The target was a YhcH/YjgK/YiaL family protein from Vibrio.

Target sequence: MFTGRWDNLQAYPYIKKNLKHIIQQALKVIEEQTEPGNVVLQPDDVWIEMKHVNTDPADGRMFEIHKQFIDVHVLLAGEEYMGFAHDELVVEDLSLVEHDVYFGSSREGRYVLMKPGELAVFFPGEVHKPQCHLGEASVSLRKAVIKIRQSILQQEQ

Starting minibinder sequence: DIRKLRRKFQVPADDITMEDLERMIELADEDDDALDALFDRFLGPVDDDDEDSEFLARRQKSLRRFFRRALRRLARERRQ

A model of the two together, with the target as the first chain:
């Protein structure tokens, strides 16, 4: 799990160069895209989900993991709490497993406040719960999620 | 549970309300075209041509199949 600013991505030396490159390519598309929708960068392997959504109460959302894809959450407007946990997900719902989504619970859930200009990266197996609010009021968000198949980052060269 | 189903609509379109979901349940066994119009709004339209995004089209069709099945299940439970 990683959080940072996308305008400072070069300052994070522990993130692989090919992952940074894909995120930077995606960020250029995100800056130009004004409508919700999906934008393919690499068929089957990399796409962007542009979203206009509202936050939910944190205790009303499920924790999730992915096993094949990296999630890169990019916040363009609004504020959200990103739930995360360091323990393994207790898997409780497999209804979307064909879409690489495993829902469940964690006893050690924590939350980080995300602001516009920030991104959060969740690797396969990392427990996360995006799109939360901790107060009483729902918050309107404009955000993007970059989906990156982890296996393309493991190619030789 | 209808609230759990709502939260699985983590898609690029407009936020789905409980009222929208109730309408989808009513349409689930009644009107496939009307239900597809709501899916276009909340899951995004399916690109029906052989574009470079065949993967996204297959993914959206699979998601629609999942949600239609779940909505039909809820509709039948409510008639009992």
């Amino acid at each position: 799990m990683f959080t940072g600013r996308w305008d400072n991505l070069q300052a994070y030396p522990y993130i692989k160069k090919n992952l940074k490159h894909i995120i930077q390519q995606a960020l250029k598309v995100i800056e130009e895209q004004t409508e919700p929708g999906n934008v393919v960068l690499q068929p089957d392997d990399v796409w962007i989900e542009m979203k206009h959504v509202n936050t939910d109460p944190a205790d009303g959302r499920m924790f999730e993991i992915h096993k094949q894809f990296i999630d890169v959450h990019v916040l363009l407007a609004g504020e959200e709490y990103m739930g995360f946990a360091h323990d393994e997900l207790v898997v409780e719902d497999l209804s979307l497993v064909e879409h690489d989504v495993y829902f469940g619970s964690s006893r050690e859930g924590r939350y980080v406040l995300m602001k516009p200009g920030e991104l959060a990266v969740f690797f396969p197996g990392e427990v996360h719960k995006p799109q939360c609010h901790l107060g009483e009021a729902s918050v309107s968000l404009r955000k993007a999620v970059i989906k990156i198949r982890q296996s393309i980052l493991q190619q030789e060269q | 549970d209808i609230r759990k189903l709502r939260r699985k609509f983590q898609v690029p379109a407009d936020d789905i309300t409980m009222e929208d979901l109730e309408r989808m349940i009513e349409l689930a066994d009644e009107d496939d075209d009307a239900l597809d119009a709501l899916f276009d709004r909340f899951l995004g339209p399916v690109d029906d041509d052989d574009e470079d995004s065949e993967f996204l089209a297959r993914r959206q069709k699979s998601l629609r199949r999942f949600f239609r099945r779940a909505l039909r299940r809820l509709a039948r439970e409510r008639r009992q």

All structures and binding effects described here were computed, and would need to be confirmed by experiment.

## Phe9Leu

For Phe9Leu, the predicted effect on binding was neutral relative to the parent sequence (the best design so far), which was therefore retained. Neither side chain at this helix 1 position made a steady target contact, which probably explains the tolerance. The binder's neighbouring Lys8 lost touch with target Leu96 at no evident cost.

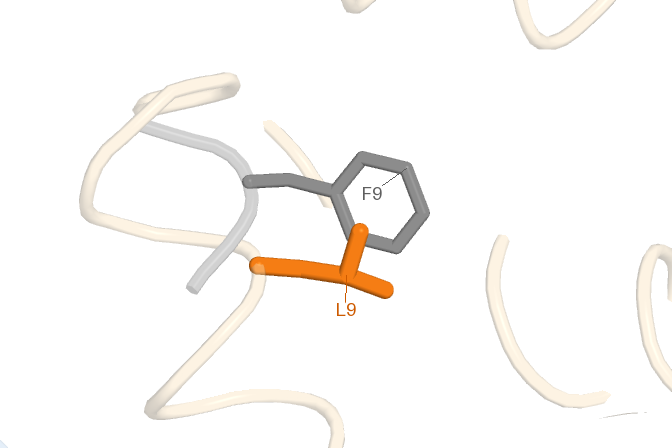
Phe9Leu, with no target residue near enough to draw; close-ups show the old side chain in gray, the new in orange and target residues in blue. Dashes in these pictures mark polar contacts in a single prediction; the description keeps to bonds found in a majority of the models.

## Lys8Gln/Arg59Glu

Lys8Gln/Arg59Glu was predicted to destabilize the complex severely. In the parent, Lys8 of helix 1 formed a salt bridge with target Asp93, hydrogen-bonded to Ser95 and lay against Met62, Leu96 and Phe103. Arg59 of helix 4 rested on target Trp47 and His99. The variant could not be placed reliably, so its contacts were unknown. Removing one positive charge and reversing another plausibly suited this acidic surface poorly, but the two effects could not be separated.

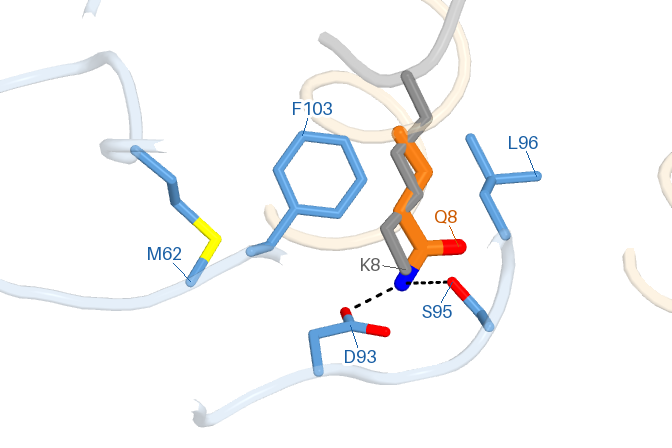
Lys8Gln with target Met62, Asp93, Ser95, Leu96 and Phe103.

## Arg7Gln

The Arg7Gln variant had far stronger predicted binding and became the parent sequence. Arg7, in helix 1, had touched target Gly60 and hydrogen-bonded to its backbone. Gln7 instead lay along target Arg61 and Met62 and bonded to the Met62 backbone, while the binder's Lys8 gave up its Met62 contact. A shorter, neutral amide may have fitted better here, satisfying the backbone without bringing positive charge near target Arg61.

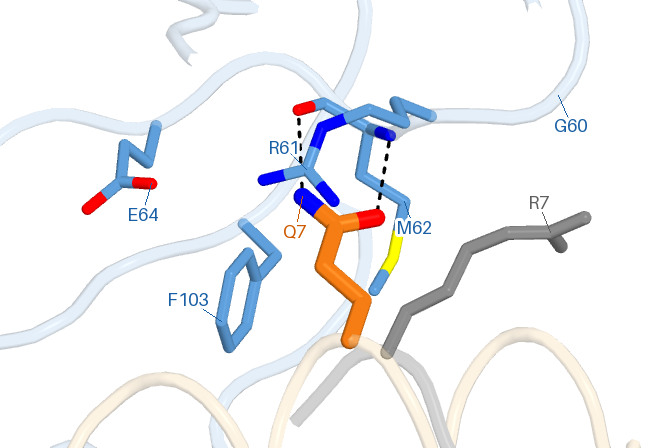
Arg7Gln with target Gly60, Arg61, Met62, Glu64 and Phe103.

## Lys4Arg

When introduced into helix 1, Lys4Arg had little effect on predicted binding and was not kept. Both residues leaned against target Met62, suggesting that either long, basic side chain could supply this contact.

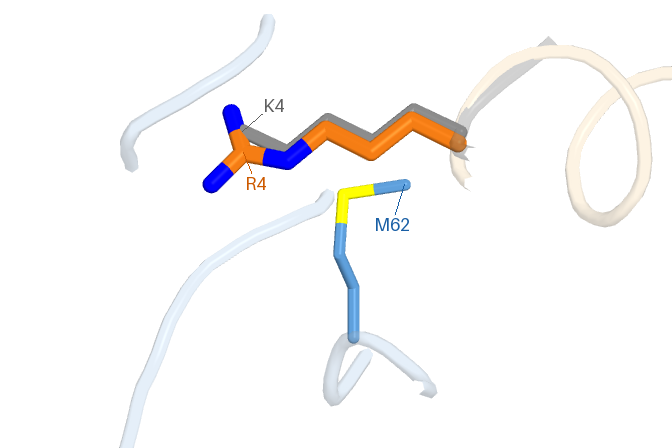
Lys4Arg beside target Met62.

## Asp14Asn/Phe66Val

Asp14Asn/Phe66Val was computed to bind better than its parent, and both mutations were carried forward. In the loop after helix 1, Asp14 had only grazed target Pro36, His52 and Val53, whereas Asn14 settled against Pro36 and hydrogen-bonded to the His52 backbone. Unlike aspartate, asparagine can donate a hydrogen bond through its side chain. In helix 4, Val66 kept the contact of Phe66 with target Leu96 but not with Ser95.

Elsewhere, binder Asp52 reached target Val40, binder Phe67 reached target Leu96, and binder Arg65 formed a salt bridge with target Glu98. Neither mutation was tested alone, so the gain belonged to the pair.

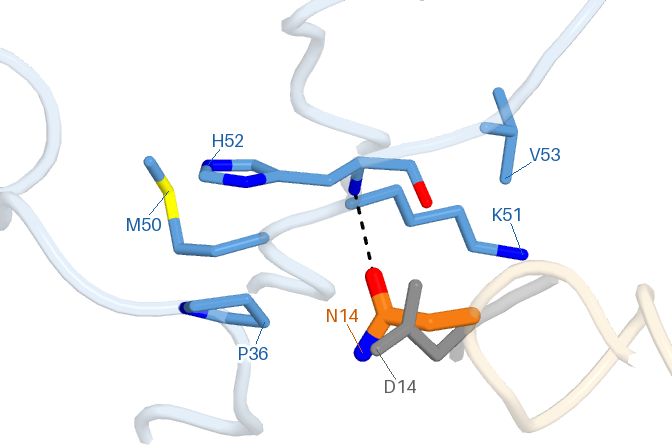
Asp14Asn with target Pro36, Met50, Lys51, His52 and Val53.

## Asp52Arg

Modelled with the target, Asp52Arg seemed no different as a binder and was set aside. This helix 4 position touched target Val40 before and after the charge reversal, so the contact apparently did not depend on charge. The salt bridge from binder Arg65 to target Glu98 disappeared without a clear penalty.

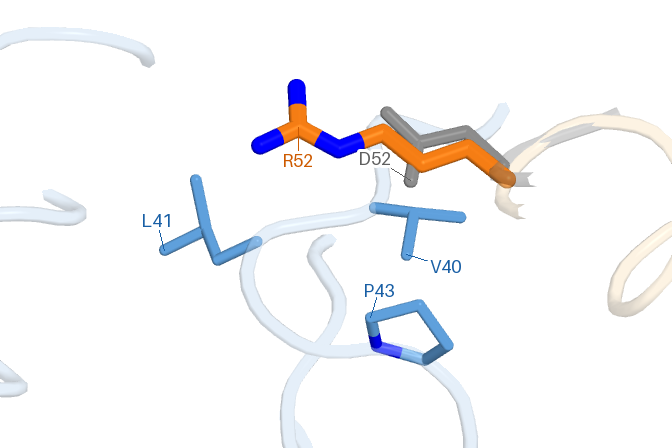
Asp52Arg with target Val40, Leu41 and Pro43.

## Asp52Asn

The predicted verdict on Asp52Asn was also neutral, and Asp52 stayed. The uncharged amide preserved the contact with target Val40, and the binder's Arg65 again lost its salt bridge, which thus appeared dispensable.

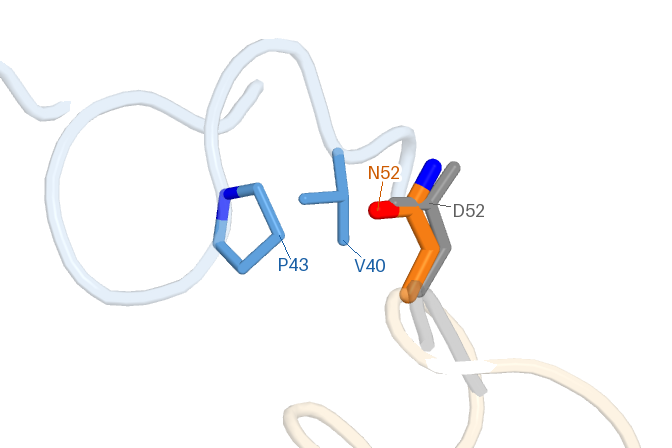
Asp52Asn with target Val40 and Pro43.

## Leu56Asp/Arg59Phe

Leu56Asp/Arg59Phe greatly destabilized the modelled complex and was discarded. In helix 4, Leu56 had covered target Asn38 and Val40, but Asp56 scarcely reached Asn38, and binder Asp52 also lost Val40. Arg59, which in this parent formed a salt bridge with target Glu49, gave way to a phenylalanine resting on target His99. Losing either the nonpolar cover or the charge pair could have been responsible.

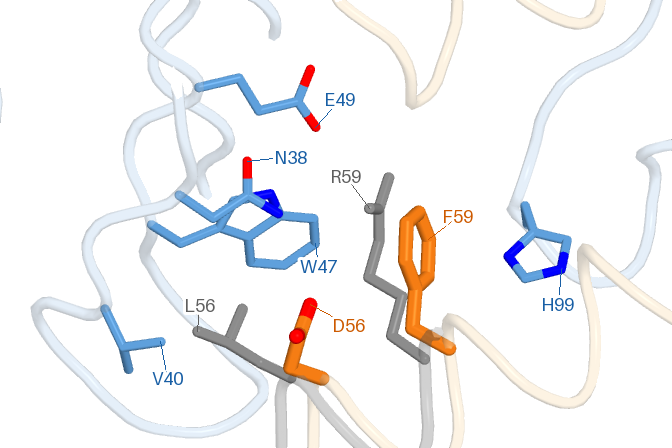
Leu56Asp/Arg59Phe with target Asn38, Val40, Trp47, Glu49 and His99.

## Leu63Asn

Predicted binding of the Leu63Asn variant was weaker than that of the parent, so Leu63 remained. Its packing against target His99, from helix 4, was replaced by a hydrogen bond. The binder's Gln7, Gln10 and Val11 gained contacts with target Phe103, Gln131 and His99, respectively, but its Asp15 lost target Val53 and Asn54, and its Leu56 lost target Asn38. Nonpolar contact with the histidine ring seemed preferable, although these distant shifts may also have contributed.

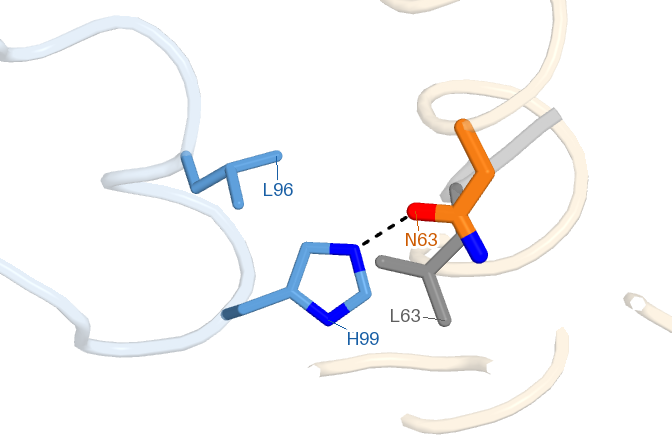
Leu63Asn with target Leu96 and His99.

## Phe55Lys

Introducing Phe55Lys into helix 4 sharply impaired predicted binding, and it was rejected. Phe55 had spanned target Val40, Asp44 and Trp47. Lys55 made only a salt bridge with Asp44, while binder Arg58 lost its own bridge to that residue. Binder Asp52 and Leu56 also lost contacts, although binder Arg59 gained one with target His99. A charge pair was apparently a poor substitute for a broad aromatic face on this largely hydrophobic patch.

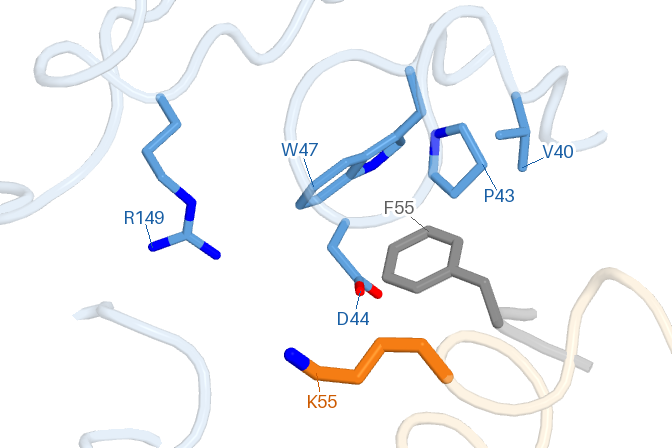
Phe55Lys with target Val40, Pro43, Asp44, Trp47 and Arg149.

## Arg58Ile

Arg58Ile was predicted to bind about as well as the parent and was not adopted. Isoleucine at this helix 4 position made no lasting target contact. The salt bridge to target Asp44 was lost, as was that between binder Arg65 and target Glu98. Such pairs may contribute little when water competes for the charges.

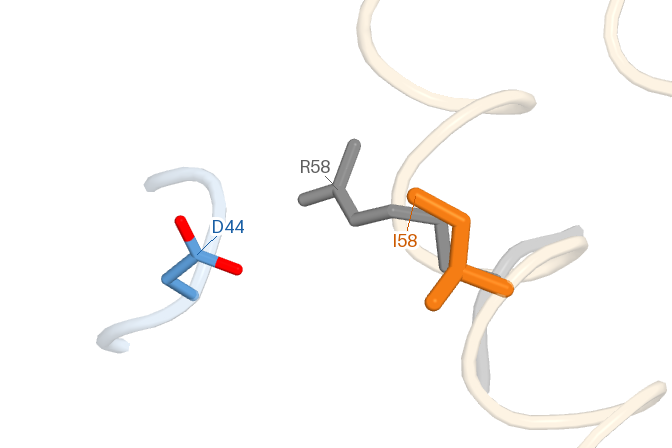
Arg58Ile beside target Asp44.

## Ser62Asn

In the modelled complex, Ser62Asn appeared to be a weaker binder, and the serine was kept. Ser62 of helix 4 had hydrogen-bonded to target His99, whereas Asn62 only brushed Glu98 and His99. Binder Val66 also parted from target Leu96. The larger amide probably could not reproduce the close fit of the hydroxyl group.

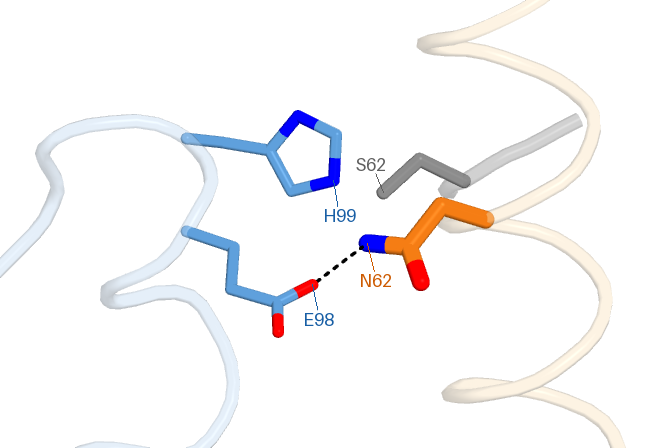
Ser62Asn with target Glu98 and His99.

## Asn14Tyr/Arg59Phe

For Asn14Tyr/Arg59Phe, the predicted verdict was strongly unfavorable, leaving the parent in place. Tyr14 still touched target Pro36, but the loop lost its hydrogen bond to the His52 backbone. Phe59 again traded the salt bridge with target Glu49 for contact with His99. A new hydrogen bond from binder Gln10 to target Gln131 did not compensate. Every variant lacking Arg59 fared much worse, which suggested that it mattered, but each also carried a second mutation.

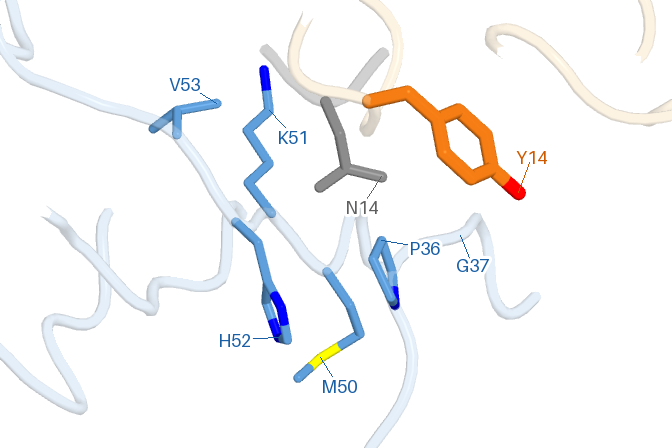
Asn14Tyr with target Pro36, Gly37, Met50, Lys51, His52 and Val53.

## Asp52Glu

Asp52Glu left the predicted stability of the complex essentially unchanged and was not retained. The longer acid still touched target Val40. Acidic, basic and neutral polar side chains had thus all served comparably at this binder position.

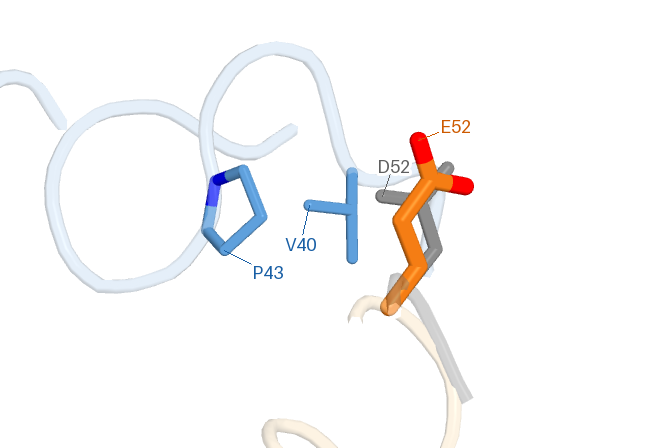
Asp52Glu with target Val40 and Pro43.

## Pro12Val

The Pro12Val variant showed stronger predicted binding and became the parent sequence. At the end of helix 1, Pro12 had made only glancing contact with target Asn38 and Lys51. Val12 lay against target Leu96, which binder Phe67 no longer touched, and the adjacent Val11 gained contacts with target Glu64, Val101 and Phe103. Removing the proline ring may have freed the backbone to seat both valines on a mostly nonpolar surface.

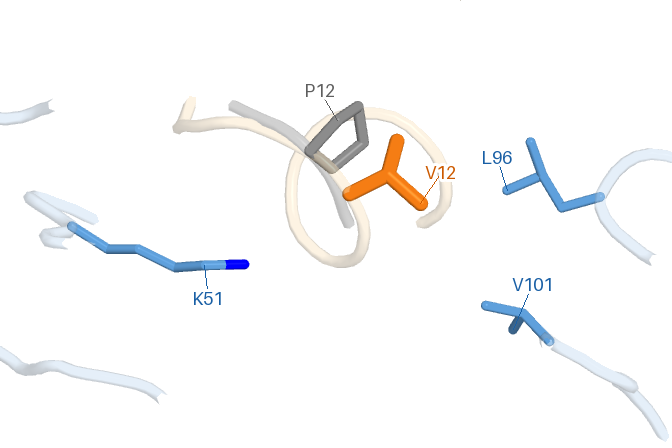
Pro12Val with target Lys51, Leu96 and Val101.

## Phe55Val/Leu63Met

Together, Phe55Val/Leu63Met greatly impaired predicted binding and were dropped. Phe55 had covered target Val40, Pro43, Asp44 and Trp47, of which Val55 reached only Asp44. Met63 kept target His99 and added Leu96. Binder Val11 shifted from target Glu64, Val101 and Phe103 to Leu96, while binder Lys8 regained target Met62 and binder Asp15 made a backbone hydrogen bond with target His52. Loss of the aromatic ring was a likely cause, in keeping with Phe55Lys, but a contribution from Met63 could not be excluded.

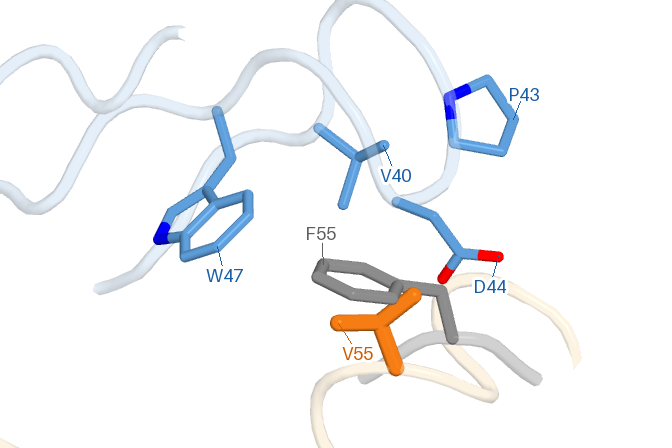
Phe55Val with target Val40, Pro43, Asp44 and Trp47.

## Glu51Met/Arg58Tyr

Glu51Met/Arg58Tyr was computed to bind less well than the parent and was not carried forward. Neither new helix 4 residue engaged the target steadily, so the contact of Glu51 with target Pro43 and the salt bridge of Arg58 with target Asp44 were lost. Binder Phe55 also left Pro43, and binder Asn14 lost its contacts with target Met50 and Lys51. Since Arg58Ile had been tolerated in an earlier parent, the missing salt bridge alone was an unlikely explanation.

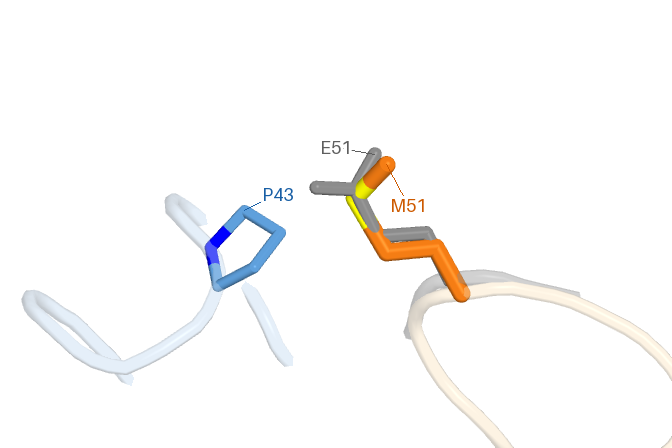
Glu51Met beside target Pro43.

## The resulting design

The best design carried Arg7Gln/Pro12Val/Asp14Asn/Phe66Val. It had a confidently modelled interface and was predicted to bind far better than the starting sequence.

Final sequence: DIRKLRQKFQVVANDITMEDLERMIELADEDDDALDALFDRFLGPVDDDDEDSEFLARRQKSLRRVFRRALRRLARERRQ

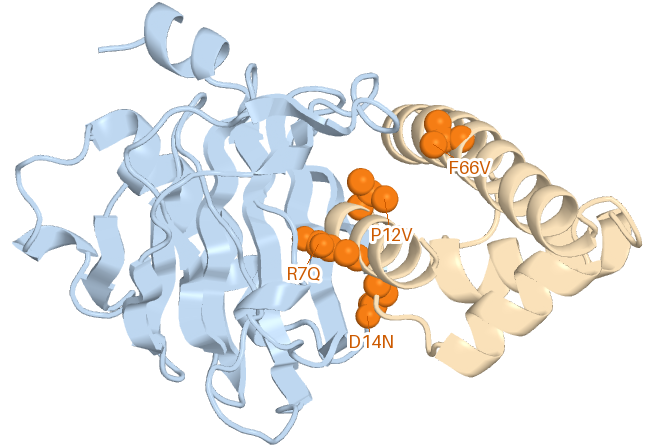
The final complex, with the target in pale blue, the binder in pale orange and side chains that differ from the start as orange spheres.

Along helix 1 and the following loop, the predictions favored neutral amides able to bond to the target backbone: Gln7 at target Met62 and, though introduced with Val66, Asn14 at target Met50 and His52. They also favored compact hydrophobic residues, with Val12 on target Leu96 and Val11 on target Val101 and Phe103. Binder residues 10, 11 and 13 made backbone hydrogen bonds to target Lys51, while binder Arg6 paired with target Asp56 and binder Asp15 bonded to target Asn54.

On helix 4, the predictions favored an aromatic Phe55 over target Val40, Pro43 and Trp47, and a small hydroxyl at 62 and a nonpolar side chain at 63, both beside target His99. Evidence from paired mutations alone supported keeping Leu56 on target Val40, and Lys8 and Arg59 opposite target Asp93 and Glu49. Binder positions 4, 9, 52 and 58 tolerated the single substitutions tried. The changes to avoid, on these predictions, were trading the packing at 55 or 63 for a polar interaction, enlarging Ser62 and, less certainly, removing the positive charges at 8 and 59.